The starting design is a nanobody modelled against Replication factor A protein 3 from Microbotryomycetes, which it meets mainly through its CDR1 loop.

Target sequence: MERPTPRVNSVGLSQMGAGKVVRVVGKVISLDGDYAVLELSDGGQVRVKLSRSANLADTYVEVIGKIDGEGSMSELSSCNMGASIDMPLLEKVTELWAQYPNIFPSENE

Starting binder: QVQLVESGGGLVQPGRSLRLSCAASGYNISFLNMAWYRQAPGKQRELVASITSSGKTDYADSVKGRFTISRDNGKNTVYLQMNSLKPEDTAVYYCNVNKSSYWGQGTQVTVSS

This is the structural model for those sequences.
Amino acid sequence: MERPTPRVNSVGLSQMGAGKVVRVVGKVISLDGDYAVLELSDGGQVRVKLSRSANLADTYVEVIGKIDGEGSMSELSSCNMGASIDMPLLEKVTELWAQYPNIFPSENE
Amino acid sequence: QVQLVESGGGLVQPGRSLRLSCAASGYNISFLNMAWYRQAPGKQRELVASITSSGKTDYADSVKGRFTISRDNGKNTVYLQMNSLKPEDTAVYYCNVNKSSYWGQGTQVTVSS
């Protein structure tokens, strides 16, 4: 069974090292052609360097990307998630992911 | 969890300055929003200053122009420079991550002649 890319919030980003690949869901709070800033489920933010193929259009997006450090990550893929997401529920799922590593293993184990 | 240690408080005379430090460990604060709160005896805890992971700052009206929040991601530390201190600034000051409900012991600032 393949190990899924871990879903993290900003605290999770702060605990992982540069070079790790993670999945985040966030609200787009700024967007220019090269970068997006996302607000994650715990209220923290991440700056995402967008690939040329990225097409972020919705209020909420999912990004799979590589942690660069310095508050940023580089997008590997992304998708639009619509105008509304239950971010409190997402935060609960993210907490369970971190709390039960034997069910939700990290790629760096 | 983030471990945050506040320091730099003390007893000072009105008009003097103090610099508070909040050292984080176990986490990289470059991804985190940081803030200073304070709580005076008999009062509710109030936001004093905040700084986002991108460096955008905000201040309570009562401290604008006197207090400055800053961050040093290389030292994993957040600061509060407090100038022109007044007796009404007397409180326990707390560092906070992402406006969470988690609170440490804080650092006491007392402004008294």
């Amino acid at each position: 069974m393949e190990r899924p890319t871990p879903r993290v919030n900003s605290v999770g980003l702060s605990q992982m090292g540069a070079g790790k690949v993670v999945r985040v869901v966030g609200k787009v709070i700024s967007l220019d052609g090269d970068y997006a800033v996302l607000e994650l489920s715990d209220g923290g933010q991440v700056r995402v360097k967008l690939s040329r193929s990225a097409n972020l259009a919705d209020t909420y997006v999912e990004v799979i990307g590589k942690i660069d450090g310095e508050g940023s990550m580089s997008e590997l893929s992304s998708c639009n998630m619509g105008a509304s997401i239950d971010m409190p529920l997402l935060e609960k799922v993210t907490e369970l992911w971190a709390q039960y590593p034997n069910i939700f293993p990290s790629e760096n184990e | 969890q983030v471990q945050l240690v506040e320091s730099g408080g003390g007893l000072v005379q009105p008009g003097r300055s103090l610099r508070l430090s909040c050292a984080a460990s176990g986490y990289n604060i470059s991804f985190l929003n940081m803030a200073w709160y304070r709580q005076a005896p008999g009062k509710q805890r109030e936001l004093v200053a905040s700084i986002t992971s991108s460096g955008k700052t905000d201040y309570a009206d009562s401290v604008k122009g006197r207090f400055t929040i800053s961050r040093d991601n290389g030292k994993n530390t957040v600061y509060l420079q407090m100038n022109s201190l007044k007796p009404e600034d007397t409180a326990v000051y707390y560092c906070n991550v992402n406006k969470s409900s988690y609170w440490g012991q804080g650092t006491q600032v007392t402004v008294s002649s």

Residues are numbered sequentially along each chain, not by an antibody scheme. The binder's Phe31 nestles among target Leu13, Ser14, Val46, Ile67, Gly69, Gly71 and Ser72, flanked by binder Asn28, Ser30 and Leu32. Binder Asn33 hydrogen-bonds to the backbone of target Gly43, and Asn98 in CDR3 to target Ser10 and Asp42. All structures and effects on binding here are computed rather than measured. Each mutant is built on, and compared with, the best design so far, called the template.

Problem: In CDR2, Thr52 and Ser54 only graze target Gln45. Say we engineer in T52D and S54Q: gain, loss, or no real change?

Solution: A predicted gain, and this mutant becomes the template. Asp52 hydrogen-bonds to target Gln45, while Gln54 reaches target Val37. Either the carboxylate acceptor or glutamine's extra length may be responsible.

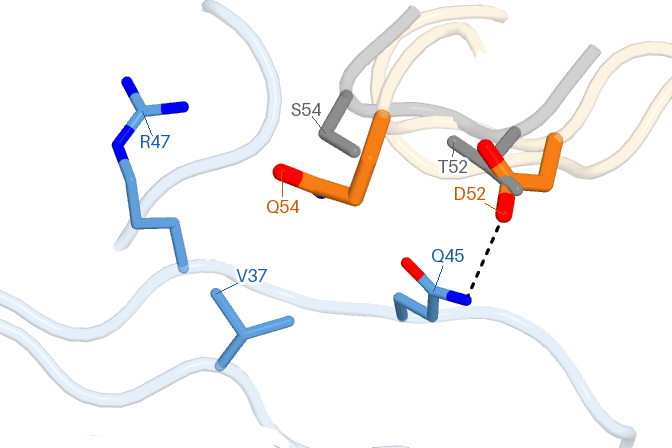
T52D and S54Q near target Val37, Gln45 and Arg47, with old side chains gray, new ones orange and target residues blue. Dashes in these pictures mark polar contacts in a single prediction; some don't hold up in repeat predictions, and the text doesn't count them.

Problem: Binder Tyr27 brushes target Val11, Ser14 and Gln15, and binder Asn28 lies against that serine, their backbones hydrogen-bonded. Does binding survive Y27V and N28T intact?

Solution: No, it is predicted to weaken. Val27 meets target Ser14 and Gln15, Thr28 keeps the backbone bond, and binder Phe31 and Ser53 gain hydrogen bonds to target Gln45. These contacts do not explain the loss.

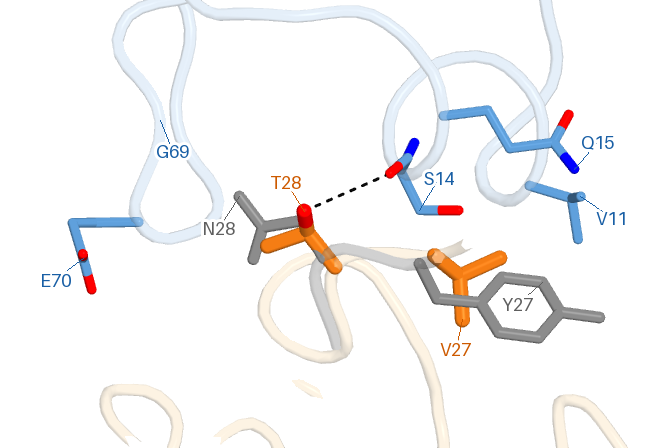
Y27V and N28T beside target Val11, Ser14 and Gln15.

Problem: Binder Asn28 holds target Ser14, and binder Leu32 rests on target Ser10, Val11 and Ser14. Frankly, are N28E and L32F bad news?

Solution: Yes, predicted binding suffers badly, and the binder cannot be placed reliably. The ring may crowd the target helix, or the new charge may be unwelcome.

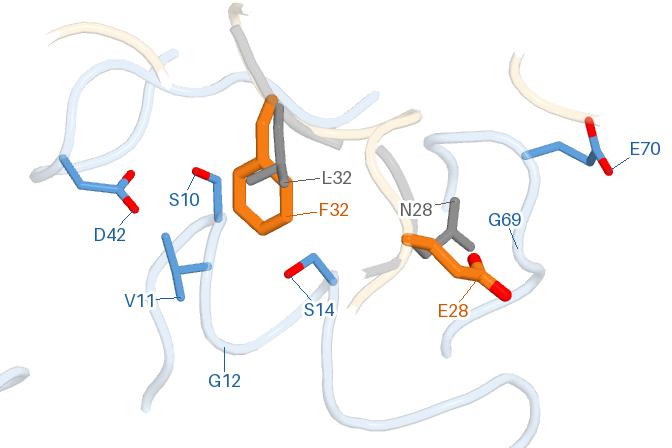
N28E and L32F overlaid on the template's pose, near target Ser10, Val11 and Ser14.

Problem: Binder Asp52 hydrogen-bonds to target Gln45, which binder Ser53 skims. Would D52H with S53Y be predicted to improve on the template?

Solution: No, it is a large step backward, leaving the binding mode uncertain. Two rings may be too much bulk for this part of CDR2.

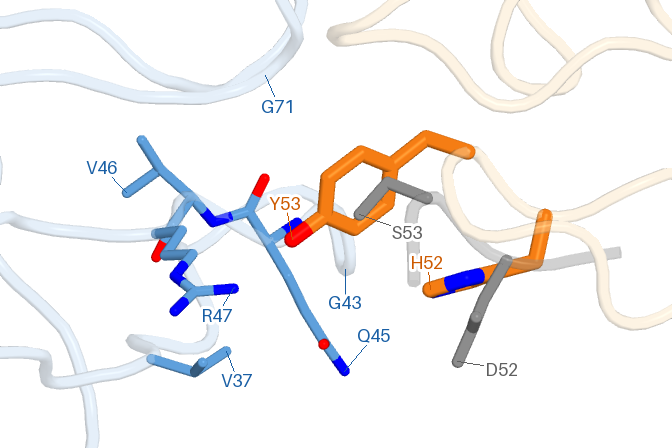
D52H and S53Y near target Gln45, Val46 and Arg47.

Problem: Binder Phe31 fills the pocket between target Leu13, Val46 and Ile67 and the loop carrying target Gly69. What happens if we introduce F31Y?

Solution: Predicted binding increases, and the template takes on Tyr31. The ring keeps its packing and adds hydrogen bonds to the backbone of target Gly69 and Ser72. The hydroxyl probably satisfies polar groups bordering an otherwise greasy pocket.

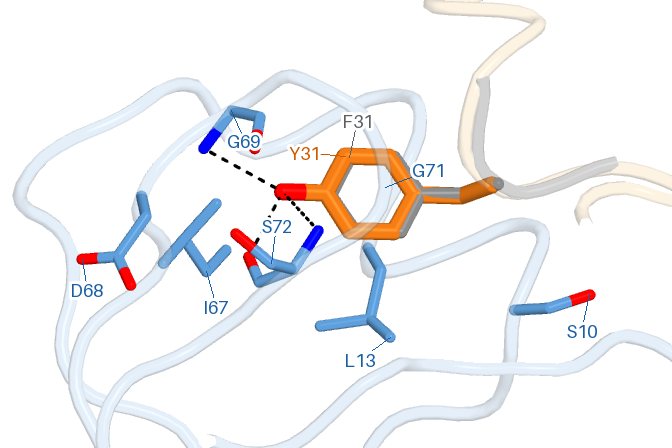
F31Y among target Leu13, Ile67, Gly69 and Ser72.

Problem: Binder Asn28 pairs with target Ser14, while binder Ser53 hardly reaches target Gln45. Should we worry that N28T and S53Y might wreck binding?

Solution: Yes, it is predicted to worsen sharply, with no dependable placement. Both changes appear in earlier losing pairs, but neither is tested alone.

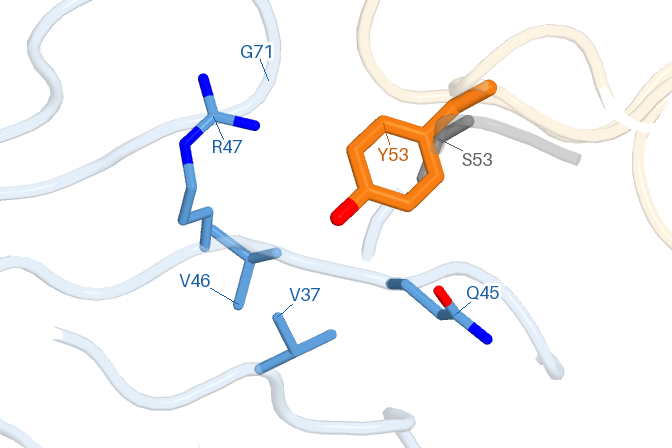
S53Y beside target Gln45, Val46 and Arg47.

Problem: Binder Ser30 leans on target Glu70 and hydrogen-bonds to target Gly71's backbone; binder Gln54 contacts target Val37. Say we make S30K and Q54S: gain, loss, or neither?

Solution: A large predicted loss, with no trustworthy structure. Lysine might seem a natural partner for glutamate, but it may fit poorly here, and Ser54 probably gives up the valine contact.

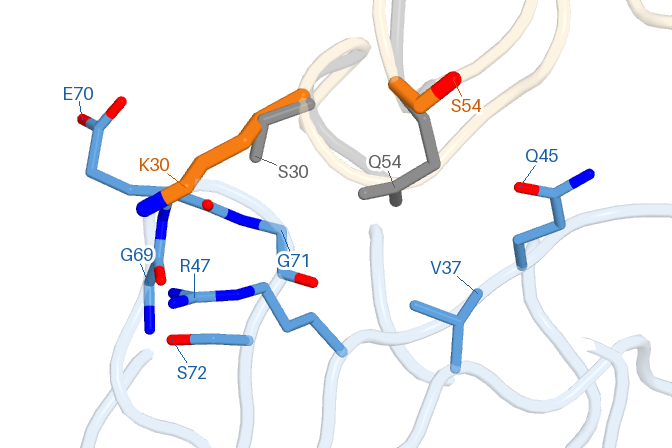
S30K and Q54S overlaid on the template's pose, near target Val37, Glu70 and Gly71.

Problem: Binder Tyr27 makes only glancing contact with target Val11, Ser14 and Gln15. Does binding come through Y27K intact?

Solution: No, it weakens greatly in the prediction, and the binder's position becomes unclear. Such light contacts do not explain this, though the loop may need a hydrophobic residue here to hold its shape.

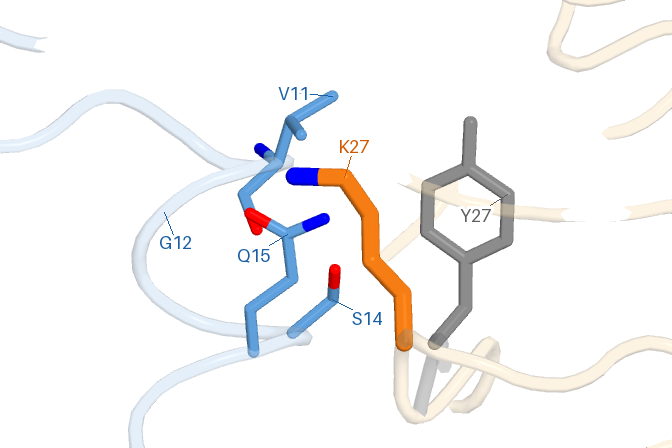
Y27K overlaid on the template's pose, near target Val11, Ser14 and Gln15.

Problem: Binder Ser30 hydrogen-bonds to the target backbone at Gly71, and binder Tyr31 does so at Gly69 and Ser72. Are S30G and Y31F bad news?

Solution: Yes, predicted binding suffers. Phe31 fills the pocket without those bonds, and Gly30 scarcely meets target Glu70 and Gly71. Undoing the helpful F31Y likely accounts for at least part of the drop.

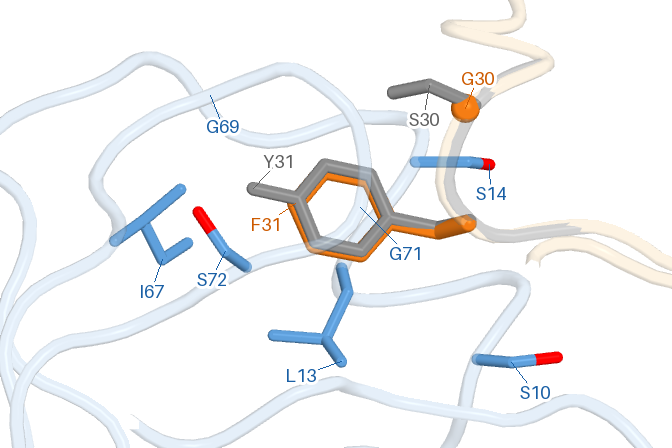
S30G and Y31F near target Gly69, Gly71 and Ser72.

Problem: Binder Tyr31 occupies the pocket, while binder Asp52 only grazes target Gln45 in this template. Is Y31L with D52N predicted to be an improvement?

Solution: No, it is a long step backward, and no convincing complex emerges. Leucine lacks both the flat ring and the hydroxyl, a plausible cause, although D52N may contribute.

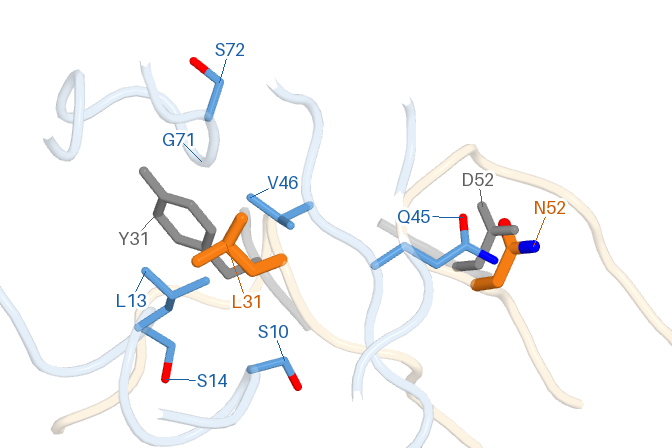
Y31L and D52N near target Leu13, Gln45 and Val46.

Problem: Binder Leu32 covers target Ser10, Val11 and Ser14, and Val97 in CDR3 just reaches that valine. What happens on introducing L32I and V97L?

Solution: Predicted binding decreases steeply, leaving the contacts unresolved. Both changes preserve hydrophobicity, so side-chain shape probably matters beside this helix.

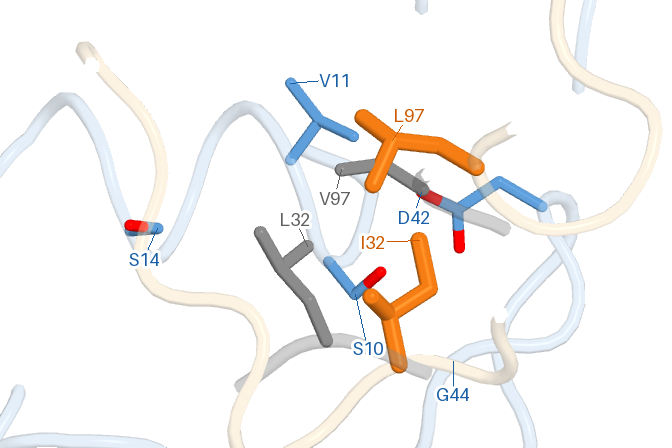
L32I and V97L beside target Ser10, Val11 and Ser14.

Problem: Binder Tyr31 supplies both packing and hydrogen bonds in the target pocket. Is Y31P cause for worry?

Solution: Yes, binding is predicted to worsen drastically, with no settled arrangement. Proline probably leaves the pocket largely empty, and its constrained backbone may distort CDR1.

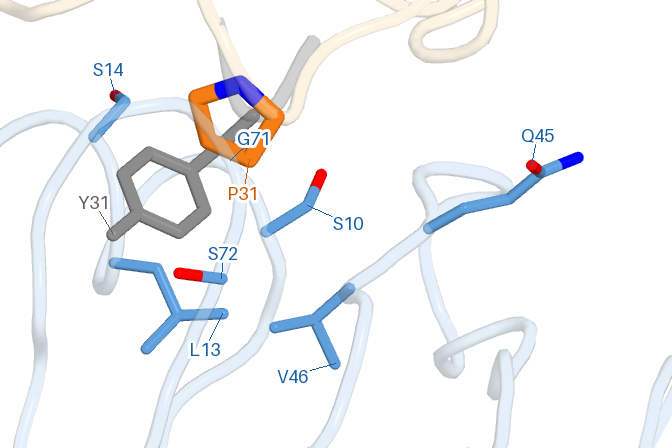
Y31P overlaid on the template's pose, near target Leu13, Val46 and Ser72.

Problem: Binder Leu32 sits against the target helix, and binder Asn98 hydrogen-bonds to target Ser10 and Asp42. Say we build in L32G and N98D: gain, loss, or little difference?

Solution: A heavy predicted loss, without a credible placement. Glycine removes a packing side chain, and Asp98 may repel target Asp42; either could be enough.

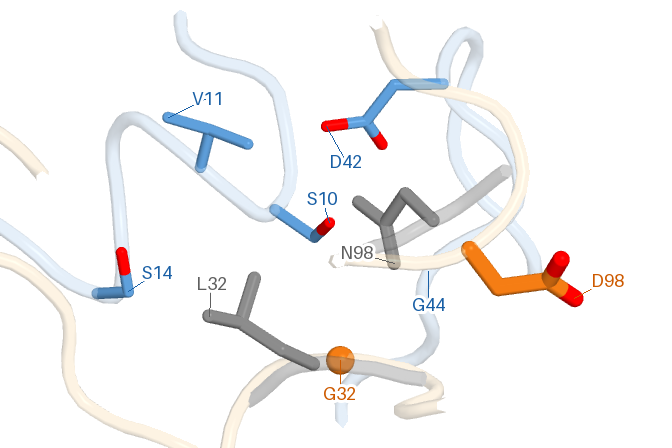
L32G and N98D overlaid on the template's pose, near target Ser10, Val11 and Asp42.

Problem: Binder Gly26 skims target Ser14 and Gln15, and binder Ser30 bonds to target Gly71's backbone. Does binding survive G26L and S30F intact?

Solution: No, it is expected to weaken. Leu26 meets target Ser14, binder Tyr27 settles on target Gln15, and Phe30 spreads across target Gly69, Glu70 and Gly71. The added contact brings no net benefit, perhaps because a large ring suits that loop poorly.

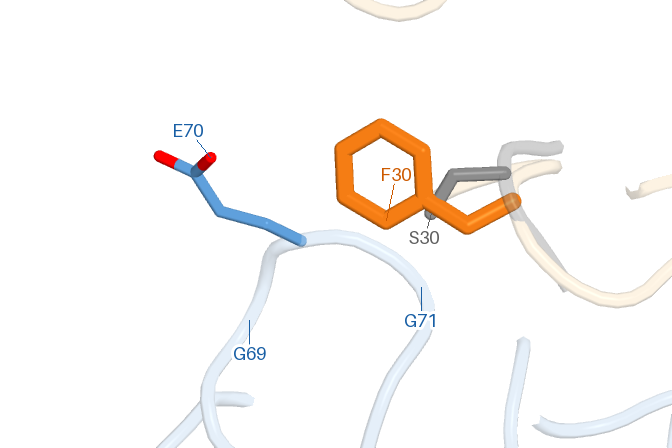
S30F beside target Gly69, Glu70 and Gly71.

Problem: Binder Asn28 engages target Ser14, and binder Asp52 lightly touches target Gln45. Honestly, do N28I and D52S spell trouble?

Solution: Yes, modelled binding suffers. Ile28 keeps the backbone bond and reaches target Gly69, while Ser52 has no lasting target contact. Binder Tyr27 and Tyr31 also gain interactions, so the contacts offer no clear explanation.

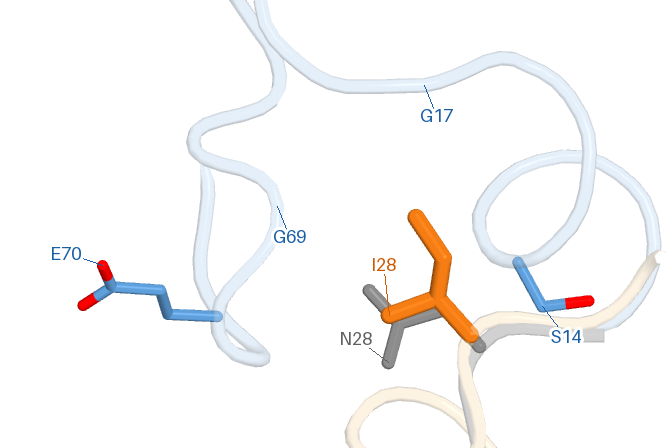
N28I near target Ser14, Gly69 and Glu70.

Problem: Binder Ser53 makes marginal contact with target Gln45. Would S53L be predicted to outdo the template?

Solution: No, it is a step backward. Leu53 rests on target Gln45, and hydrogen bonds appear from binder Asn28 to target Gly69 and from binder Tyr31 to target Asp68 and Glu70. Binder Ser30 loses its bond to target Gly71, however, suggesting that the extra bulk shifts CDR1.

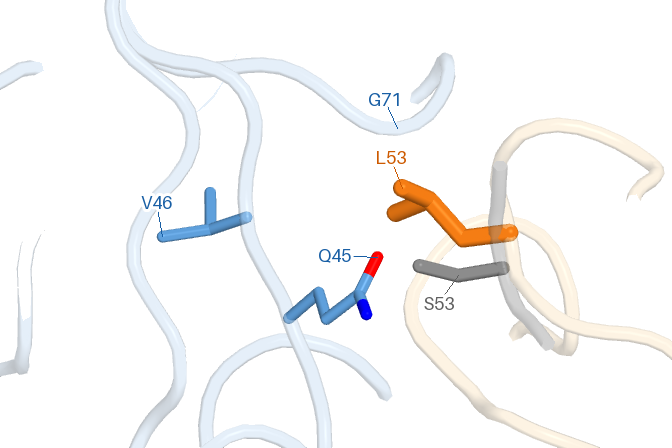
S53L near target Gln45, Val46 and Gly71.

Problem: Binder Tyr27 brushes the target helix, and binder Ser30 contacts target Glu70 and Gly71. What happens to binding with Y27L and S30A?

Solution: It is predicted to increase, and both changes enter the template. Leu27 lies against target Gln15, while Ala30 stays on target Glu70 without serine's hydrogen bond. Binder Asn28 and Tyr31 gain the same bonds as in the S53L mutant, so those alone do not ensure a gain. The smaller side chains may seat CDR1 more comfortably.

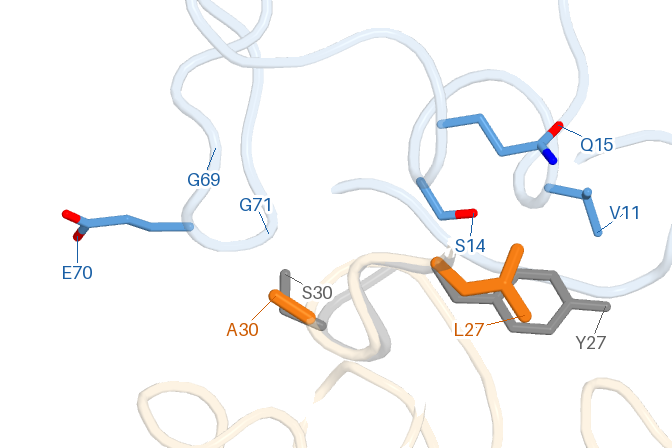
Y27L and S30A near target Gln15, Glu70 and Gly71.

Problem: Binder Gly26 grazes target Gln15, and binder Leu32 presses on target Ser10, Val11 and Ser14. Should G26Y and L32Y worry us?

Solution: Yes, binding is predicted to worsen severely, and the binder's orientation is in doubt. A ring at position 32 may fit poorly where leucine sits, though G26Y could share the blame.

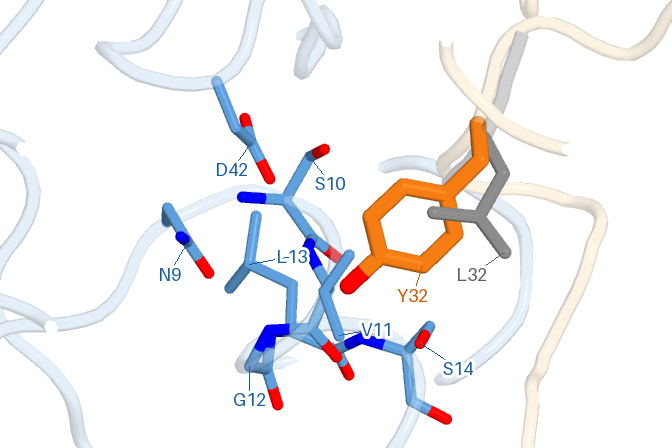
L32Y overlaid on the template's pose, near target Ser10, Val11 and Ser14.

The best design carries Y27L, S30A, F31Y, T52D and S54Q. It is predicted to bind far better than the start, through a confidently modelled interface.

Final binder: QVQLVESGGGLVQPGRSLRLSCAASGLNIAYLNMAWYRQAPGKQRELVASIDSQGKTDYADSVKGRFTISRDNGKNTVYLQMNSLKPEDTAVYYCNVNKSSYWGQGTQVTVSS

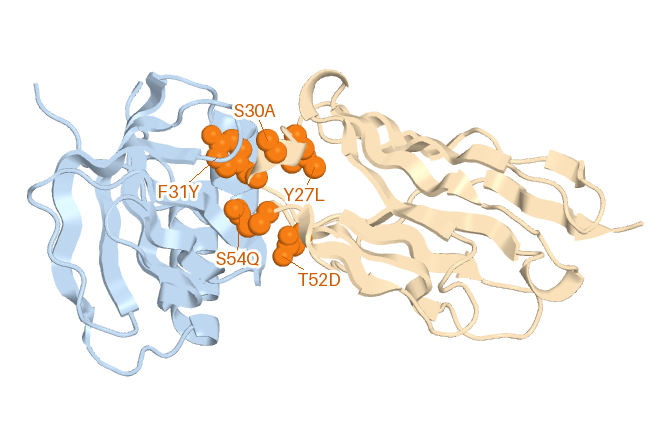
The final complex, with the target pale blue, the binder pale orange and side chains that differ from the start as orange spheres.

For this target, the predictions favor a binder anchored by Tyr31, whose ring fills the hydrophobic pocket while its hydroxyl can reach the adjoining loop. This is the only gain traced to a single change. Around it, they favor keeping binder Leu32 against the target helix, Asn28 paired with target Ser14, and Asn33 and Asn98 as neutral hydrogen-bonding partners, although these positions are never varied alone.

At the binder's edges, the predictions favor leucine at 27 together with a small alanine at 30, and Asp52 with Gln54 on either side of a compact Ser53, which ends up bonded to the backbone of target Gln45. They disfavor lysine at 27, bulk at 53 and loss of the aromatic ring at 31. Less certainly, because the changes come paired, they also disfavor large residues at 30 and every replacement tried for Asn28 or Leu32.